Reshaping a nanobody against an antibiotic biosynthesis monooxygenase

The starting design is a 113-residue nanobody that sits against a helix of its target, an antibiotic biosynthesis monooxygenase from Gammaproteobacteria. Every structure and outcome here is computed, and none has been checked by experiment. Residues are numbered sequentially along each chain, not by an antibody scheme.

Target: MFIVTVVFEIKPEKLQNFMTEMLLQADNSLLLEPDCHQFDVCQETDEPNRVFLYEVYSNEPAFQVHLASEHFATFSAHTHEWINEKTVNTWLRS

Starting nanobody: DVQLVESGGGLVQPGGSLRLSCAASESTLSNYPMAWYRQGPGEQRELVAVIYRIGPLKYADSVKGRFTISRDNAKNMVYLLMSNLRPEDTAVYYCNRGARSPWGQGTQVTVSS

Here is the predicted structure of the unmutated complex.
Amino acid sequence: MFIVTVVFEIKPEKLQNFMTEMLLQADNSLLLEPDCHQFDVCQETDEPNRVFLYEVYSNEPAFQVHLASEHFATFSAHTHEWINEKTVNTWLRS
Amino acid sequence: DVQLVESGGGLVQPGGSLRLSCAASESTLSNYPMAWYRQGPGEQRELVAVIYRIGPLKYADSVKGRFTISRDNAKNMVYLLMSNLRPEDTAVYYCNRGARSPWGQGTQVTVSS
């Protein structure tokens, strides 16, 4: 399994809008990408504008399919102005 | 784990209506997106209708204006109301919340004169 983790720092005044778009994107990945097996959206307990994603794909090509998807492009276009920082890491699950 | 059970399929004439039901084993359906899919003979499973956790309903172009997805959280049910059915709507229909849930047996819909 190919694991992707993302940490966002979101502008506090845009957090509600971001969470709406983020949950819609997570839902679309789970429903439209057969090789997306898990897509968790989390907020840090004491810092709700820090948003953590835990994503599971069959392999790295499946993650590339996600990045090329129309729903990912829509998410990116709607949210890029709301993001102060984004950190992406990739992992192989043994 | 959530188990999903489809029902309400049957034989119907062209132009007819059916309501499909999806029963969940747990009371937290509102915490998940839900969708109806269908698979015709020798075809791949295709998305038909979506009800998101938050946001608009979505339909495949081939069923827009004829099918309506809905949810009853109190009964832990998701529905697909199918109207003006056509022979090309013949398929096994499945509900699911994506790759996190196993597929059920589905419910057969047959539209034939």
């Amino acid at each position: 399994m190919f694991i992707v983790t993302v940490v966002f720092e979101i502008k506090p005044e845009k957090l509600q809008n971001f969470m709406t778009e983020m949950l819609l994107q997570a839902d679309n990945s789970l429903l439209l990408e057969p090789d997306c097996h898990q897509f968790d959206v989390c907020q840090e307990t004491d810092e709700p504008n820090r948003v953590f994603l835990y994503e599971v794909y069959s392999n790295e090509p499946a993650f590339q399919v996600h990045l090329a998807s129309e729903h990912f492009a829509t998410f990116s276009a709607h949210t890029h102005e709301w993001i102060n920082e984004k950190t992406v890491n990739t992992w192989l699950r043994s | 784990d959530v188990q999903l059970v489809e029902s309400g399929g049957g034989l119907v004439q062209p132009g007819g209506s059916l309501r499909l039901s999806c029963a969940a084993s747990e009371s937290t359906l509102s915490n998940y997106p839900m969708a109806w899919y269908r698979q015709g003979p020798g075809e791949q499973r295709e998305l038909v209708a979506v009800i998101y956790r938050i946001g608009p309903l979505k339909y495949a172009d081939s069923v827009k204006g004829r099918f309506t997805i809905s949810r009853d959280n109190a009964k832990n049910m998701v529905y697909l109301l199918m109207s003006n059915l056509r022979p090309e709507d013949t398929a096994v229909y499945y509900c699911n919340r994506g790759a996190r849930s196993p597929w059920g047996q589905g419910t057969q819909v047959t539209v034939s004169s």

In CDR2, the nanobody's Tyr52 lies against the target's Leu24, Asp27, Asn28 and Leu31 and hydrogen-bonds to Asn28. Its neighbor Arg53 rests on the target's Leu23 and holds Asp27 through a salt bridge and a backbone hydrogen bond. Pro33 in CDR1 meets the target's Asp27 and Leu31, while Val50 in CDR2 also touches Leu31 and framework Tyr37 hydrogen-bonds to that leucine's backbone. Arg100 in CDR3 leans on the target's Leu30.

Each candidate changes the template, meaning the best design so far. Changes always name nanobody residues.

First comes Tyr52→Trp + Gly98→Gln. The tyrosine spans the target's helix, while the CDR3 glycine only grazes its Leu30 and Leu31. From what the model says, the pair likely weakens binding. No reliable pose emerges, and either larger side chain could be crowding the helix.

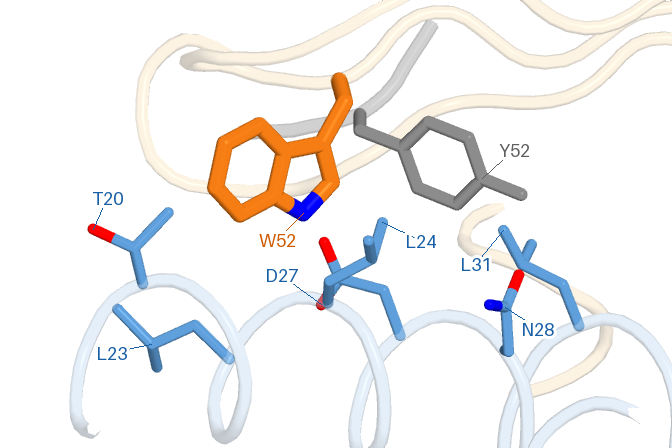
Tyr52→Trp overlaid on the template's pose near the target's Leu24, Asp27, Asn28 and Leu31, with the old side chain gray, the new one orange and target residues blue. Only one of the repeated predictions is pictured each time, with dashes for its possible hydrogen bonds; the text follows the consensus of the predictions, so the two can differ.

Pro33→Ala + Tyr52→Phe alters two residues that touch the target's Asp27 and Leu31. This binder is predicted to engage less tightly than the template, and it cannot be placed with confidence. Phenylalanine lacks the hydroxyl for hydrogen bonding, but the smaller alanine may matter too.

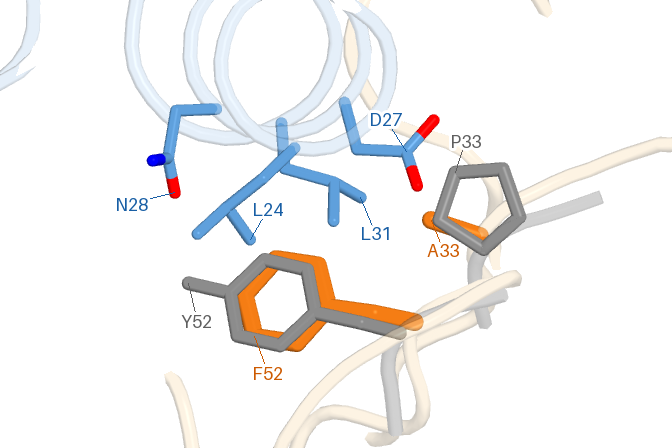
Tyr52→Phe and Pro33→Ala beside the target's Leu24, Asp27, Asn28 and Leu31.

Arg53→Thr + Ala99→Ser replaces the partner of the target's Asp27 and a CDR3 alanine that skims its Leu30, Pro34, Cys36 and His37. Should the binder carry both, its affinity is expected to fall. The pose becomes uncertain, plausibly because short, neutral threonine cannot form a salt bridge, though the serine is not tested separately.

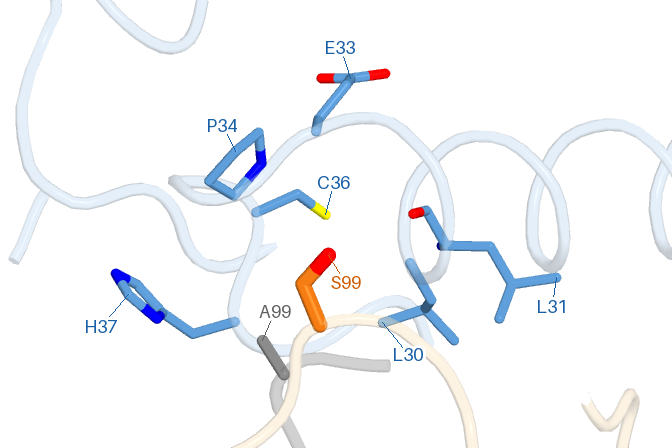
Ala99→Ser overlaid on the template's pose near the target's Leu30, Pro34, Cys36 and His37.

Tyr52→Ala + Arg97→Gln changes the ring on the helix and a CDR3 arginine in faint contact with the target's Leu30 and Leu31. The prediction classes this mutant as affinity-reducing, with no dependable placement. Alanine would leave the target's leucines less covered, although glutamine could contribute to the loss.

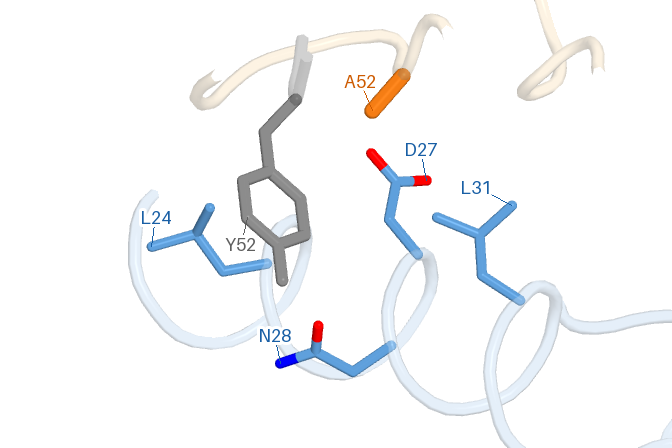
Tyr52→Ala with the target's Leu24, Asp27, Asn28 and Leu31.

Pro33→Ile changes just the proline that meets the target's Asp27 and Leu31. According to the model, it likely diminishes binding. Isoleucine seems a natural neighbor for leucine, but there is no trustworthy pose to explain the result.

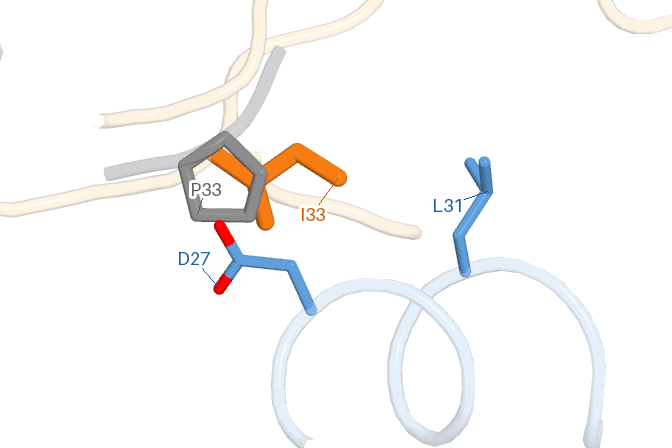
Pro33→Ile next to the target's Asp27 and Leu31.

Tyr52→Ser swaps out the ring that reaches from the target's Leu24 to Leu31. The serine-bearing binder is modelled as holding less tightly than the template and finds no convincing pose. This change stands alone, so it suggests that a hydroxyl is not enough without the ring's reach and surface.

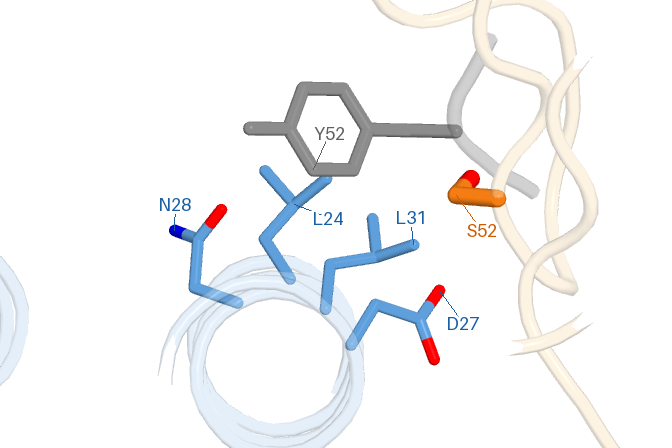
Tyr52→Ser facing the target's Leu24, Asp27, Asn28 and Leu31.

Tyr52→Arg + Arg53→Lys replaces both CDR2 residues around the target's Asp27. With these changes, predicted affinity falls and the docking is unresolved. Extra positive charge near an aspartate apparently cannot substitute for the original ring and arginine together.

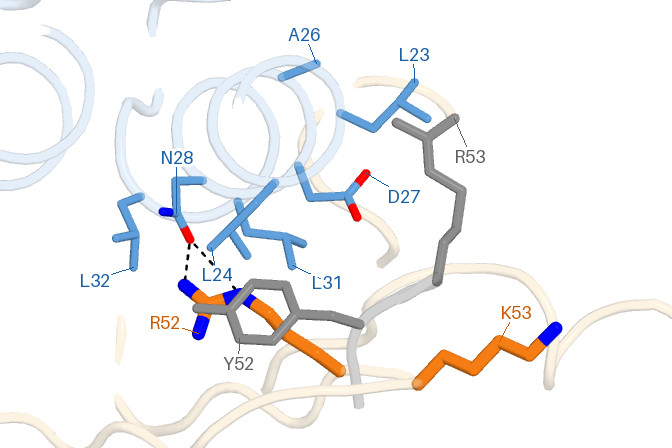
Tyr52→Arg and Arg53→Lys along the target's Leu23, Leu24, Asp27, Asn28 and Leu31.

Ala35→Leu + Arg53→Val involves a CDR1 alanine just within reach of the target's Leu31 and the arginine paired with its Asp27. The computed verdict is reduced affinity, without a credible pose. Valine gives up the charge pairing, and leucine may be too bulky for the alanine's space.

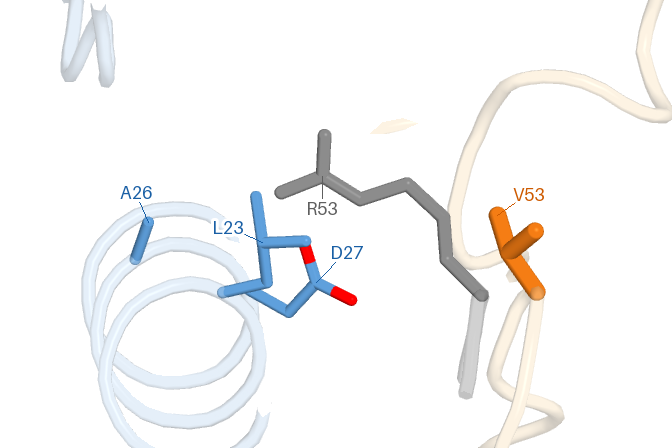
Arg53→Val overlaid on the template's pose by the target's Leu23, Ala26 and Asp27.

Arg53→Tyr + Arg100→Gln replaces the arginines at the target's Asp27 and Leu30. The model suggests that binding likely weakens, and it offers no firm placement. Losing two positive charges could be costly against an acidic target, but their shares cannot be separated.

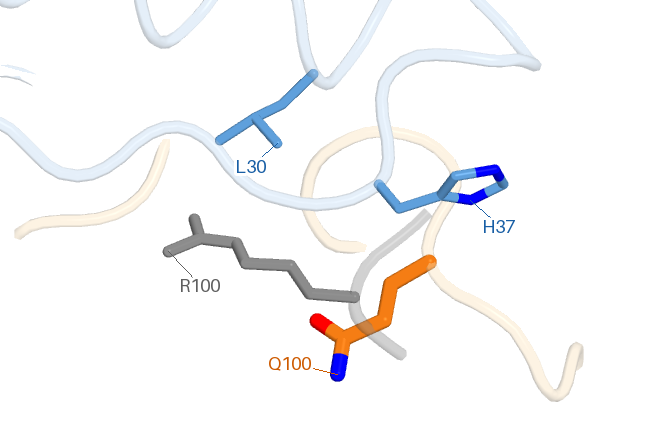
Arg100→Gln overlaid on the template's pose near the target's Leu30 and His37.

Arg53→Tyr + Ile54→Pro changes the salt-bridging arginine and a CDR2 isoleucine that brushes the target's Thr20, Leu23 and Leu24. This binder is expected to engage more loosely than the template, and its position is again in doubt. Tyrosine cannot supply the charge, and proline may distort the loop.

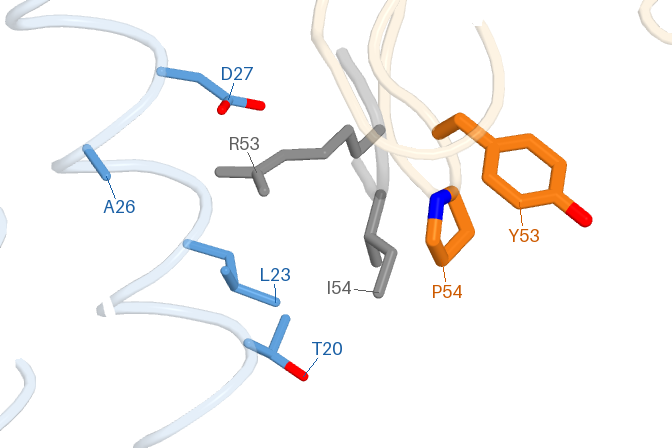
Arg53→Tyr and Ile54→Pro overlaid on the template's pose by the target's Thr20, Leu23 and Asp27.

Val50→Tyr + Arg100→Thr alters residues resting on the target's Leu31 and Leu30, respectively. Should the binder carry this pair, predicted affinity holds roughly steady. Tyr50 keeps the Leu31 contact, while Thr100 only skims the target's Cys36 and His37. The nanobody's Ile54 settles onto the target's Thr20 and Leu23, but its Tyr37 loses the hydrogen bond to Leu31. Gains and losses may cancel, and the starting design remains the template.

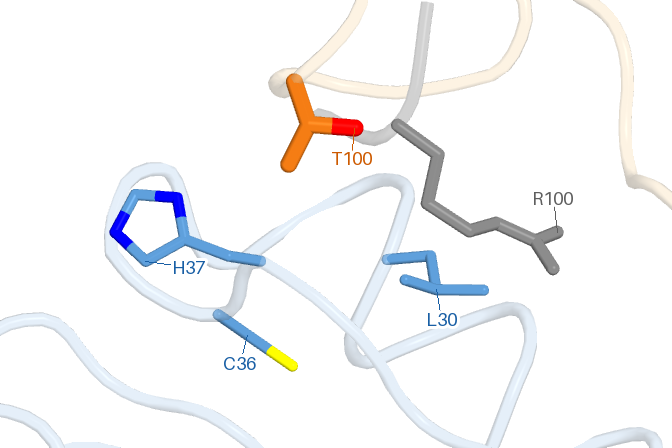
Arg100→Thr near the target's Leu30, Cys36 and His37.

Tyr52→Asn + Gly98→Lys replaces the ring bonded to the target's Asn28 and the glycine at the fringe of its Leu30 and Leu31. The mutant is predicted to be affinity-reducing, and no clear pose forms. Asparagine can hydrogen-bond but offers little nonpolar surface, while lysine may lack room.

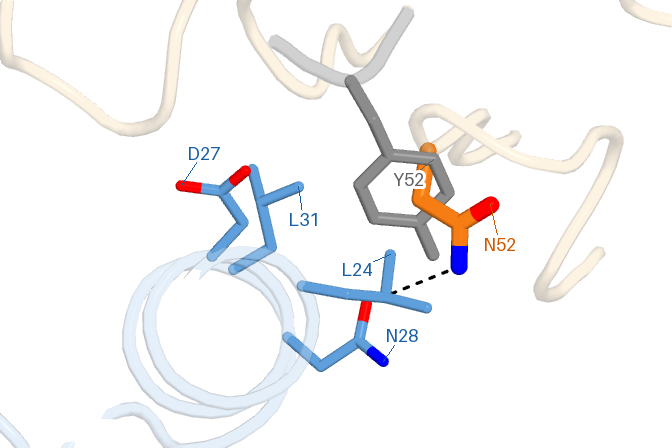
Tyr52→Asn opposite the target's Leu24, Asp27, Asn28 and Leu31.

Pro33→Arg + Arg97→Lys changes the proline on the target's Asp27 and Leu31 and the arginine lightly touching its Leu30 and Leu31. Going by the model, binding likely declines. A charged group may sit poorly beside the leucine, though without a dependable pose that is a guess.

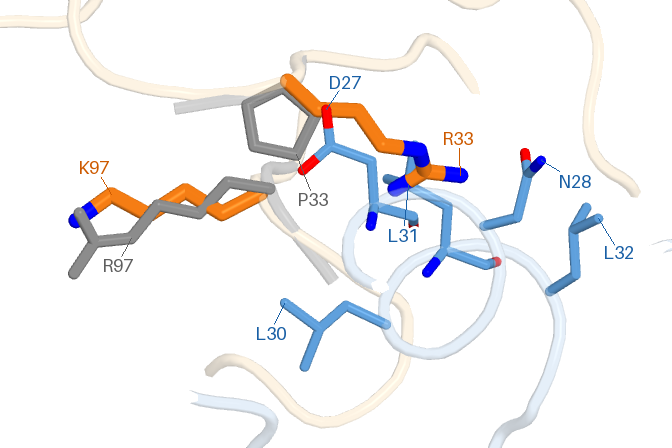
Pro33→Arg and Arg97→Lys overlaid on the template's pose near the target's Asp27, Leu30 and Leu31.

Pro33→Ile + Arg100→Lys changes the proline at the target's Asp27 and Leu31 and the arginine on its Leu30. The binder bearing both is predicted to engage more tightly, and it becomes the template. Ile33 keeps the proline's contacts. Lys100 still rests on the target's Leu30 and now hydrogen-bonds to the backbone of its Leu30, Glu33, Pro34 and Cys36, although the nanobody's Tyr37 bond is lost.

Lysine's compact, charged tip probably suits the backbone carbonyls where the helix turns into a loop. Since Pro33→Ile alone fared worse, the lysine makes the difference here, but whether it needs the isoleucine is untested.

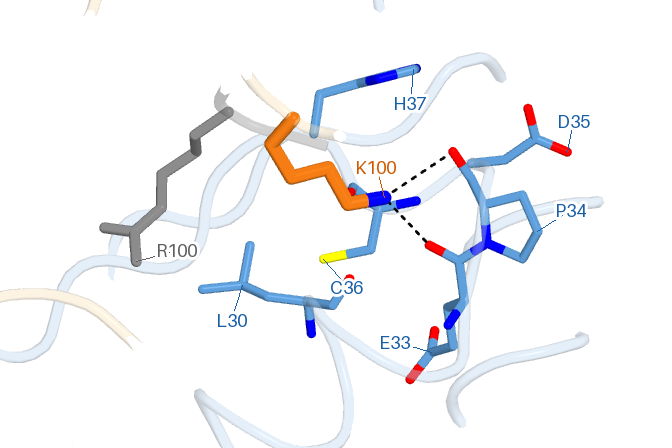
Arg100→Lys among the target's Leu30, Glu33, Pro34, Cys36 and His37.

Pro56→Leu replaces a CDR2 proline that grazes the target's Leu24. With leucine there, predicted affinity rises sharply, and the change joins the template. Leu56 itself still only grazes Leu24, but the nanobody's Ile54 now presses against the target's Thr20 and Leu24, and Arg53 regains its contact with Leu23. Removing proline's backbone constraint may let the loop settle against the helix.

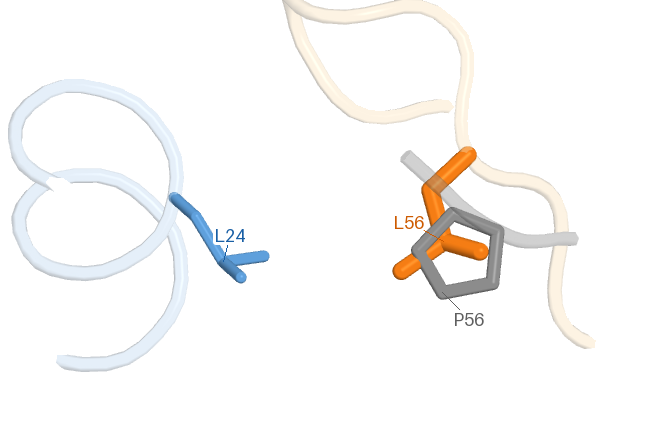
Pro56→Leu beside the target's Leu24.

Asn31→Asp + Met34→Ile changes two CDR1 residues with no lasting target contact. The model classes the pair as affinity-enhancing, and both are carried forward. Neither new residue touches the target steadily, so contacts do not explain the gain. An effect on loop shape is possible.

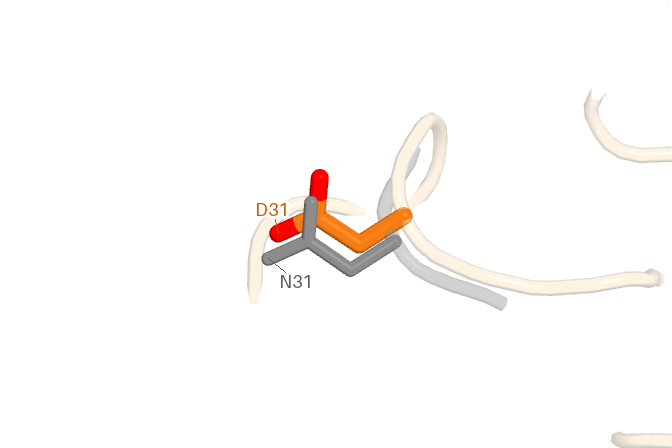
Asn31→Asp, with no target residue close enough to draw.

Ile33→Val + Lys100→Phe alters the isoleucine, now against the target's Asp27, Leu30 and Leu31, and the lysine that bonds to its backbone and rests on Leu30 and His37. From the model's account, this likely diminishes binding. Val33 no longer reaches Leu30, and Phe100 merely brushes His37. The nanobody's Ala99 gains a backbone hydrogen bond to Leu30, but its framework Leu47 leaves the target's Leu31 and Arg53 leaves Leu23. Phenylalanine's inability to donate the lysine's hydrogen bonds is a plausible cause, though valine may share the blame.

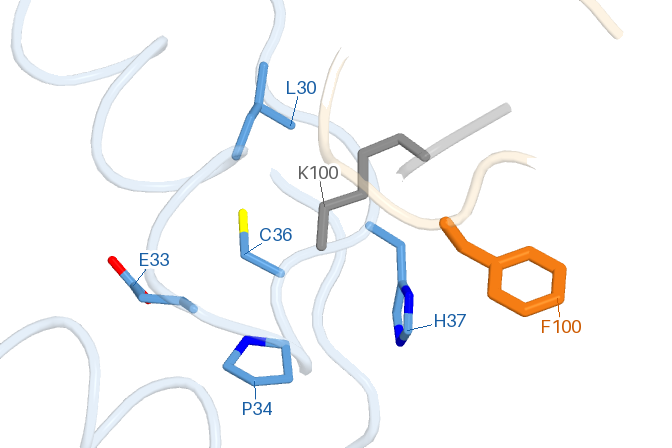
Lys100→Phe near the target's Leu30, Glu33, Pro34, Cys36 and His37.

Ile33→Val + Tyr52→His changes two residues that share the target's Asp27 and Leu31. This binder is computed to hold less tightly than the template. Val33 again misses the target's Leu30. His52 keeps Leu24 and hydrogen-bonds to Asp27, but gives up Asn28 and Leu31. The nanobody's Leu56 moves onto Leu24, while its Leu47 and Arg53 lose their leucine contacts. Together, the smaller side chains seem to cover too little of the helix.

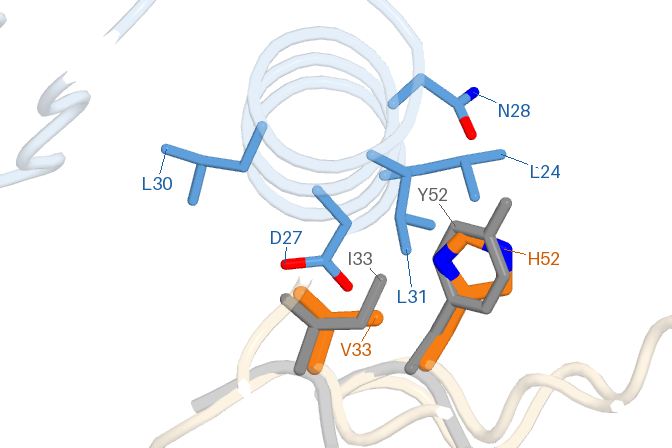
Tyr52→His and Ile33→Val by the target's Leu24, Asp27, Asn28, Leu30 and Leu31.

Gly98→Tyr replaces the glycine that skirts the target's Leu30 and Leu31. Should the binder carry it, affinity is predicted to drop steeply. Tyr98 does rest on Leu30, but the nanobody's Leu47 comes away from the target's Leu31 and Arg53 from Leu23. The ring may wedge the surfaces apart, or the loop may need glycine's flexibility.

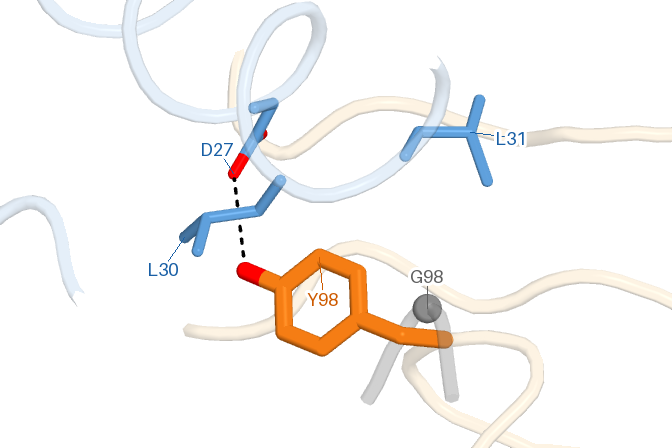
Gly98→Tyr near the target's Asp27, Leu30 and Leu31.

The best design overall carries Asn31→Asp + Pro33→Ile + Met34→Ile + Pro56→Leu + Arg100→Lys. It is predicted to bind far better than the start, with a confidently modelled interface.

Final nanobody: DVQLVESGGGLVQPGGSLRLSCAASESTLSDYIIAWYRQGPGEQRELVAVIYRIGLLKYADSVKGRFTISRDNAKNMVYLLMSNLRPEDTAVYYCNRGAKSPWGQGTQVTVSS

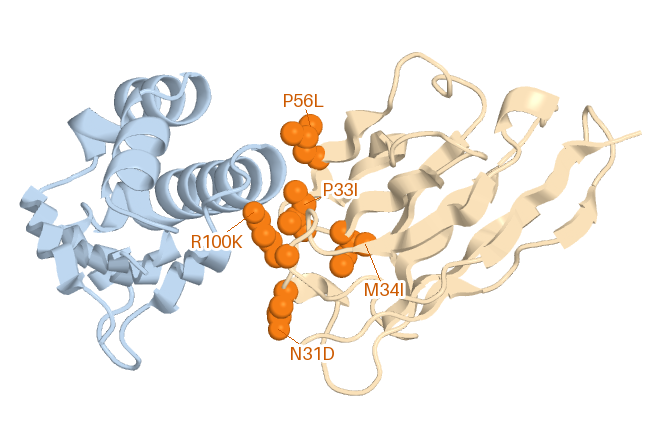
The whole final complex, with the target pale blue, the nanobody pale orange and side chains that differ from the start as orange spheres.

The predictions favor a binder that covers the target's leucine-rich helix and satisfies the polar groups along it. Nanobody position 52 wants tyrosine, whose ring spans the target's Leu24 to Leu31 and bonds to Asn28. Position 53 appears to want arginine for the target's Asp27, though it was only ever replaced alongside another change. Lysine at 100, paired with isoleucine at 33, suits the exposed backbone at the helix's end. The nanobody's nonpolar Ile33, Leu47 and Val50 surround the target's Leu31, and Ile54 covers its Thr20, Leu23 and Leu24.

At the margins, the predictions favor leucine over proline at nanobody position 56, and Asp31 together with Ile34. They argue against replacing Tyr52, removing the charge at 53, trading the Ile33 and Lys100 pair for valine and phenylalanine, or putting a large side chain where Gly98 sits.